TusA is a small sulfur carrier protein, here from Escherichia coli O157:H7. The site of interest covers part of its beta sheet, the loop near its N-terminus and one end of a neighboring helix. The binder is a 123-residue nanobody.

Target sequence: MTDLFSSPDHTLDALGLRCPEPVMMVRKTVRNMQPGETLLIIADDPATTRDIPGFCTFMEHELVAKETDGLPYRYLIRKGG

Starting nanobody: DVQLVESGGGLVQPGGSLRLSCAASGFTSSINYMGWFRQAPGKEREFIGAILLRIDLIFYAVSVKGRFTISRDNSKNTLYLQMNSLRPEDTAVYYCAAGPGTLSRRPEFYDYWGQGTLVTVSS

Folding the sequences together gives this model.
């Protein structure tokens, strides 16, 4: 498997949203996921480059992949247990 | 509210093709994604695929990837499912679904549902 972003369980469109809204929506979405499921997050707020990895660390979720070297930013996270 | 109406179901032989349509009406500006599910007798509702409408990003279930294609008519709020190389296992009621929140493989994330259209693939 070489395309990590092709088969997420959930996808959140956070384009146009600015801090703190992207992370708030990620938190809300993750609450309704089952452990082990993945969430693809699509965003364009530069704050998400710090906030989403920070959310994963704090909540013990996995940041599986990210692409932030151009817009839109893409994050794949997996709900921890 | 949003209303979804599916059409295009019917009886088809294995190896055949069908195209399903889902027309969305009502307060469609509240919809961020649309998708297709199916339910065979005695089974749980199964994700087929969905599209994130803002950027036309499409996801498919592994079971249909390469055989089914999702497309839409941007001007008419209509979602299509082109089903090719149909197999008896594809027999199911096909549902169109939509929602304002998160695009998901899980049906409980979708707020709006059509009534379904029956596809029968007869061997």
């Amino acid at each position: 498997m070489t395309d990590l972003f092709s088969s997420p369980d959930h996808t959140l469109d956070a384009l146009g949203l600015r801090c703190p809204e992207p992370v708030m929506m990620v938190r809300k979405t993750v609450r309704n996921m089952q452990p082990g499921e993945t969430l693809l997050i699509i965003a364009d707020d530069p704050a998400t480059t710090r906030d989403i990895p920070g959310f994963c660390t704090f909540m013990e979720h996995e940041l599986v992949a990210k692409e932030t070297d151009g817009l839109p930013y893409r994050y794949l996270i997996r709900k921890g247990g | 509210d949003v209303q979804l109406v599916e059409s295009g179901g019917g009886l088809v032989q294995p190896g055949g093709s069908l195209r399903l349509s889902c027309a969305a009406s009502g307060f469609t500006s509240s919809i961020n994604y649309m998708g297709w599910f199916r339910q065979a007798p005695g089974k749980e509702r199964e994700f087929i695929g969905a599209i994130l409408l803002r950027i036309d990003l499409i996801f498919y279930a592994v079971s249909v990837k390469g055989r089914f294609t999702i497309s839409r008519d941007n001007s008419k709020n209509t979602l299509y499912l082109q089903m090719n190389s149909l197999r008896p296992e594809d027999t199911a009621v096909y549902y169109c679904a939509a929602g304002p929140g998160t695009l998901s493989r899980r049906p409980e994330f979708y707020d709006y549902w059509g009534q379904g259209t029956l596809v029968t693939v007869s061997s």

Residues are numbered sequentially along each chain, with no antibody numbering scheme. Every verdict on binding comes from scoring a predicted structure, so structures and outcomes alike are computed rather than measured.

At the start, the nanobody's CDR3 pairs backbone to backbone with the target: binder L103 hydrogen bonds to target T11, and binder R105 to target D9. Binder R54 and R106 form salt bridges with target D13 and E37, respectively. Each mutant is built on, and compared with, the best design so far, called the template.

With L103→R, the nanobody is predicted to grip the target far worse. The leucine contributes a backbone hydrogen bond to target T11, while the arginine mutant cannot be placed on TusA with any confidence. Arginine could make the same backbone bond, so the trouble presumably lies in fitting a long, charged side chain where the two chains run close together. The template is unchanged.

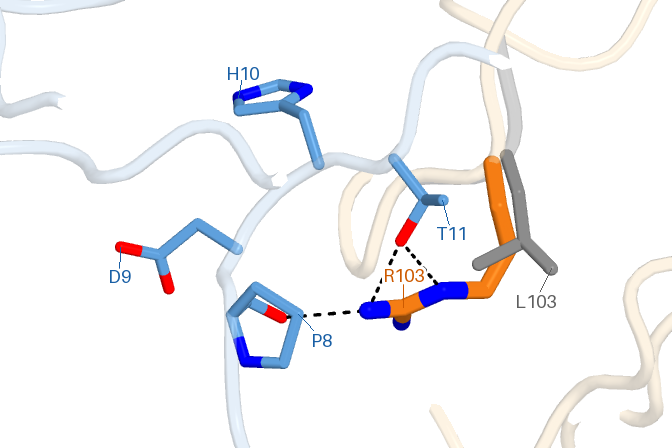
L103→R beside target P8, D9, H10 and T11, with the old side chain in gray, the new one in orange and target residues in blue. These views use one predicted model apiece and draw its polar contacts as dashes; the text counts only contacts that most of the models share.

The combined effect of L52→N, L103→Y and R106→L is a large drop in predicted engagement. In the template, these positions supply packing against target D13, the backbone bond to target T11 and the salt bridge to target E37. The mutant has no reliable binding mode. Lost packing, added bulk or a missing charge could each contribute, and all three substitutions are discarded.

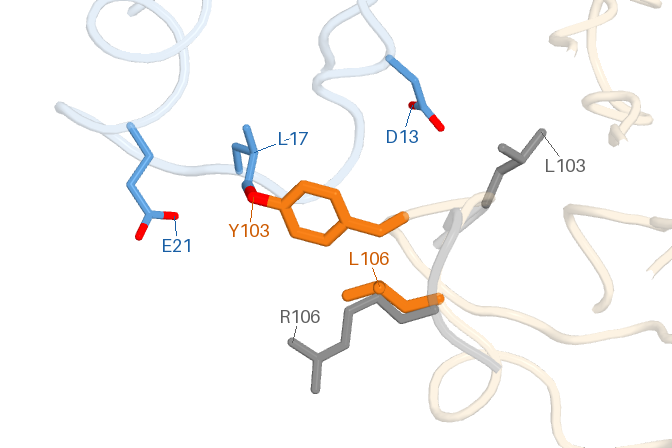
L103→Y and R106→L, with the old binder laid onto the new pose and target D13, L17 and E21 drawn.

As a result of F59→H, predicted affinity is lost. The phenylalanine in CDR2 lies against target S6, P8, T11 and L40. Histidine still touches target S6 and P8 and adds hydrogen bonds to the S6 backbone and to T11, but it gives up L40. Even with new packing from binder I55 and T102, the trade does not pay, suggesting that this patch prefers a nonpolar ring. F59 stays.

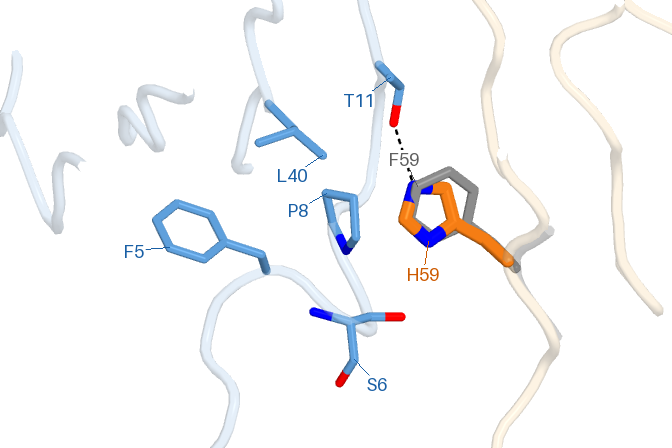
F59→H among target F5, S6, P8, T11 and L40.

Set against the template, R106→Y comes out about equal in computed binding. The arginine touches target Q34 and pairs with target E37, whereas tyrosine rests against target D9, H10 and E37. Binder R105 also picks up a salt bridge to target D9. The new contacts may offset the lost ones, and the template keeps its arginine.

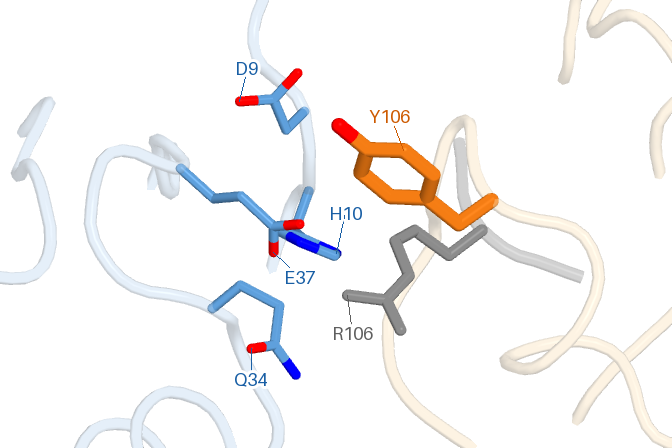
R106→Y with target D9, H10, Q34 and E37.

F109→W is predicted to benefit binding. The phenylalanine in CDR3 reaches target H10 and N32, and tryptophan keeps both while extending to target T29 and M33. Its larger ring system probably covers more of the surface between strand and helix. Elsewhere, binder I55 gains contact with target L15 and binder F59 loses target S6. This mutant becomes the template.

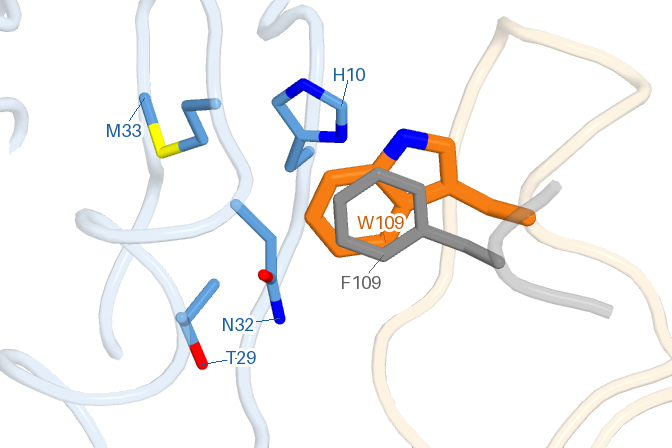
F109→W with target H10, T29, N32 and M33.

For L103→M, the computed call is slightly favorable. Methionine preserves the backbone hydrogen bond to target T11 and adds packing against that residue, while binder F59 regains target S6. A flexible, uncharged side chain seems to settle here in a way that arginine does not. M103 is carried forward.

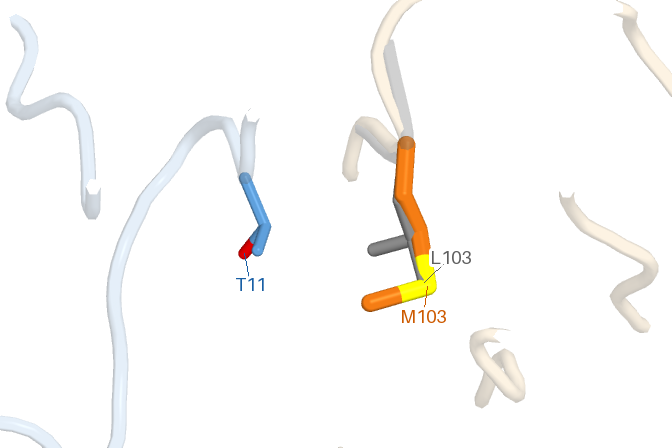
L103→M next to target T11.

With S29→F, the nanobody is expected to hold the target about as well as before. Neither side chain at this CDR1 position makes a lasting contact, so the added ring appears to have nothing to work on. Binder S104 and R106 gain polar contacts with target D9 without shifting the outcome, and the substitution is left behind.

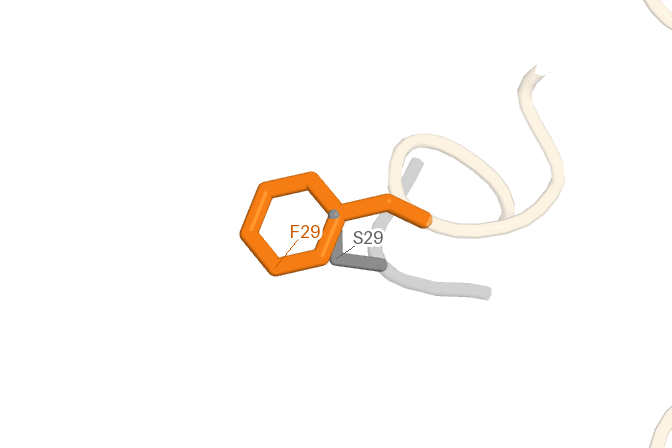
S29→F in the binder, with no target residue near enough to draw.

Together, S29→F, S30→G and W109→F reduce modelled engagement relative to the template. The two CDR1 positions have no consistent contact before or after, while the smaller ring at binder position 109 lets go of target T29 and M33. That loss is a plausible cause, although this mutant cannot separate it from an effect of glycine on CDR1. None of the three is kept.

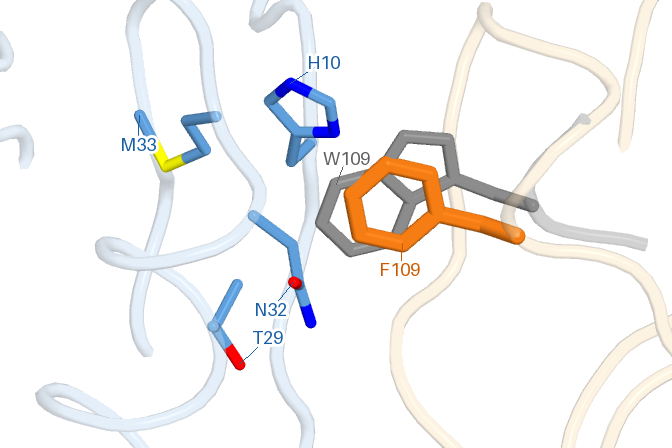
The W109→F substitution of this mutant, with target H10, T29, N32 and M33.

As a result of D56→G, predicted affinity is neither gained nor lost. This CDR2 position makes no persistent contact as aspartate or as glycine. Binder T102 picks up packing against target L12, apparently to little effect, and the template stays as it is.

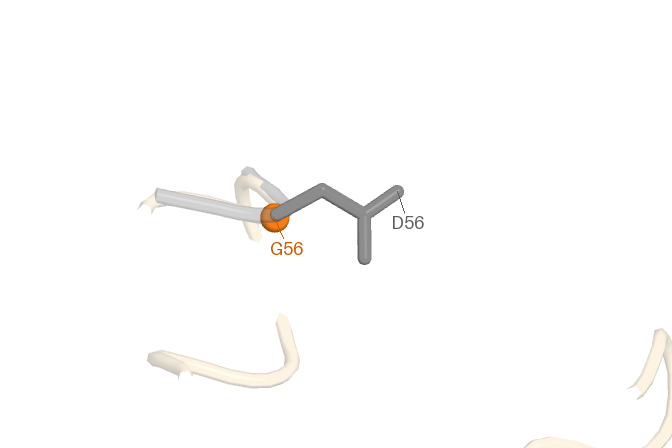
D56→G in the binder, with no target residue in drawing range.

Compared with the template, the combination of T28→I, D56→G and P100→I is predicted to bind better. The contacts do not explain why. None of these positions steadily touches TusA before or after, and the one gain, binder T102 against target L12, also appears with D56→G alone. A change in loop shape or flexibility is possible, but no single substitution can take the credit. All three enter the template.

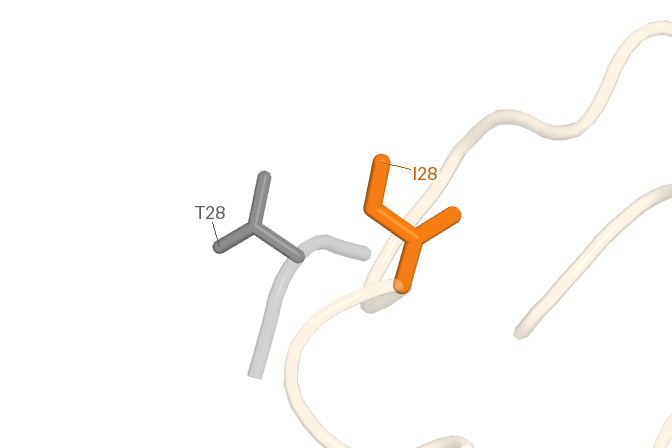
The T28→I substitution of this mutant, with no target residue close enough to show.

W109→F, now on its own, is predicted to be detrimental to binding. Phenylalanine again keeps target H10 and N32 and loses target T29 and M33. Binder F59 also slips off target L40, and new contacts from binder L52, R54 and S104 do not make up the difference. This single reversal strengthens the case that the larger ring matters, and W109 stays.

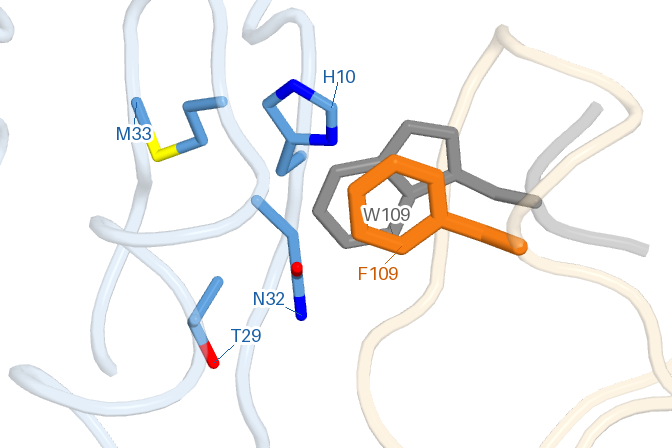
W109→F alone, with target H10, T29, N32 and M33.

For I55→L, the computed call is neutral. Isoleucine only grazes target D13, L15 and I42, and leucine sits more firmly against the last two. Binder R54 and R106 add contacts too, but binder F59 loses target T11 and L40. Gains in one part of CDR2 may be cancelled by losses in another, and the template retains I55.

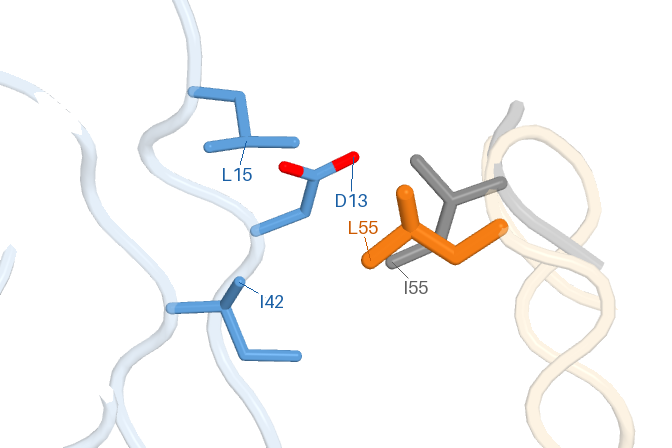
I55→L with target D13, L15 and I42.

With I55→L, M103→L and P107→A, the modelled grip is about the same. Binder L55 again meets target L15 and I42, binder L103 keeps the backbone bond to target T11 without the extra packing, and position 107 has no stable contact either way. The result is consistent with methionine's advantage being small, though the other substitutions could mask it. The template is unchanged.

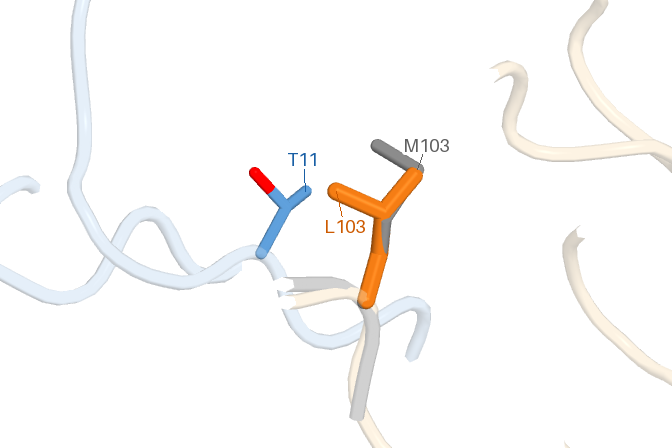
The M103→L substitution of this mutant, beside target T11.

The effect of L57→S is weaker predicted engagement. The leucine only brushes target T11, L40 and I42, and serine makes no regular contact at all. Binder R54 and I55 gain contacts, while binder F59 loses target S6. Light as its touch is, the leucine may shield the nonpolar patch on the sheet or support the shape of CDR2, and it stays in the template.

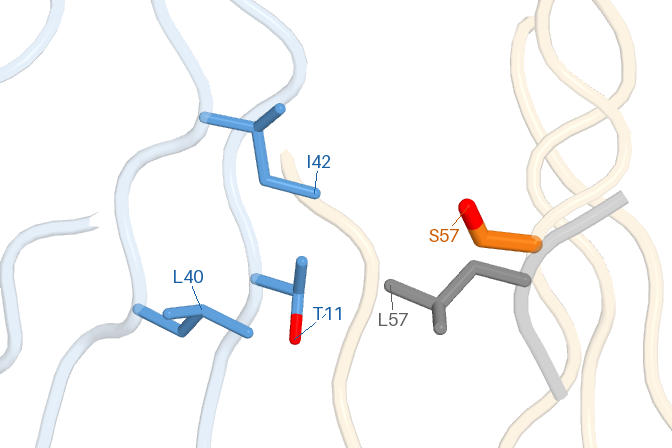
L57→S with target T11, L40 and I42.

After T102→Q, expected affinity is essentially unchanged. Threonine lies against target H10, T11, L12 and T29 and hydrogen bonds to the last of these. Glutamine keeps only the packing with target L12 and T29, while binder S104 and R106 gain contact with target H10. The neighbors may compensate, or the hydrogen bond may be worth little. The template keeps T102.

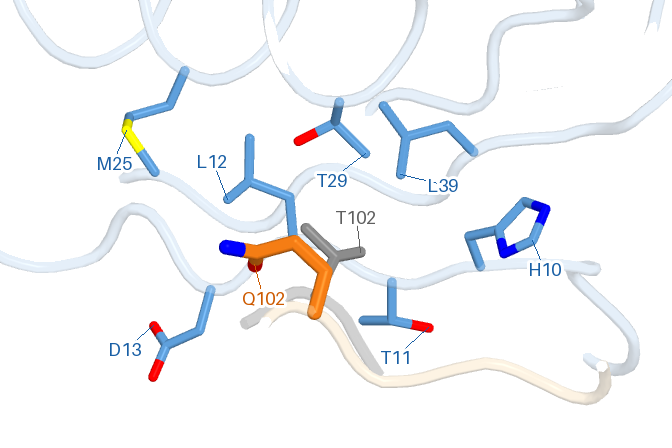
T102→Q surrounded by target H10, T11, L12, D13, M25, T29 and L39.

The best design overall carries T28→I, D56→G, P100→I, L103→M and F109→W. It is predicted to bind far better than the starting nanobody, and its interface is modelled with confidence.

Final nanobody: DVQLVESGGGLVQPGGSLRLSCAASGFISSINYMGWFRQAPGKEREFIGAILLRIGLIFYAVSVKGRFTISRDNSKNTLYLQMNSLRPEDTAVYYCAAGIGTMSRRPEWYDYWGQGTLVTVSS

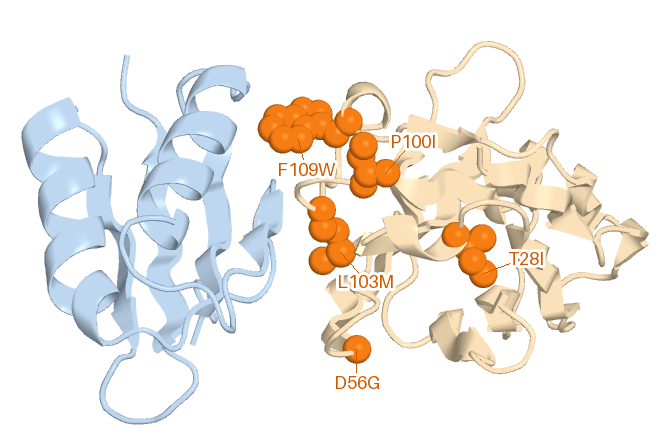
The whole final complex, with TusA in pale blue, the nanobody in pale orange and the side chains that differ from the start as orange spheres.

The predictions favor a binder whose CDR3 pairs with the backbone of target D9 and T11 through positions 105 and 103. At binder position 103 they favor a nonpolar side chain, with methionine slightly ahead of leucine. At 109 they prefer tryptophan to phenylalanine, apparently because it spans target H10, T29, N32 and M33. In CDR2 they favor phenylalanine at 59 and leucine at 57, both near target T11 and L40. Binder R54 keeps its salt bridge to target D13, though no mutant tests it, and binder I28, G56 and I100 are supported only as a set.

There is some latitude at binder positions 55, 102 and 106, where leucine, glutamine and tyrosine, respectively, leave predicted binding about level. What the predictions advise against is arginine at 103, a smaller ring at 109, and polar replacements for the nonpolar side chains at 57 and 59, even when the replacement brings new hydrogen bonds.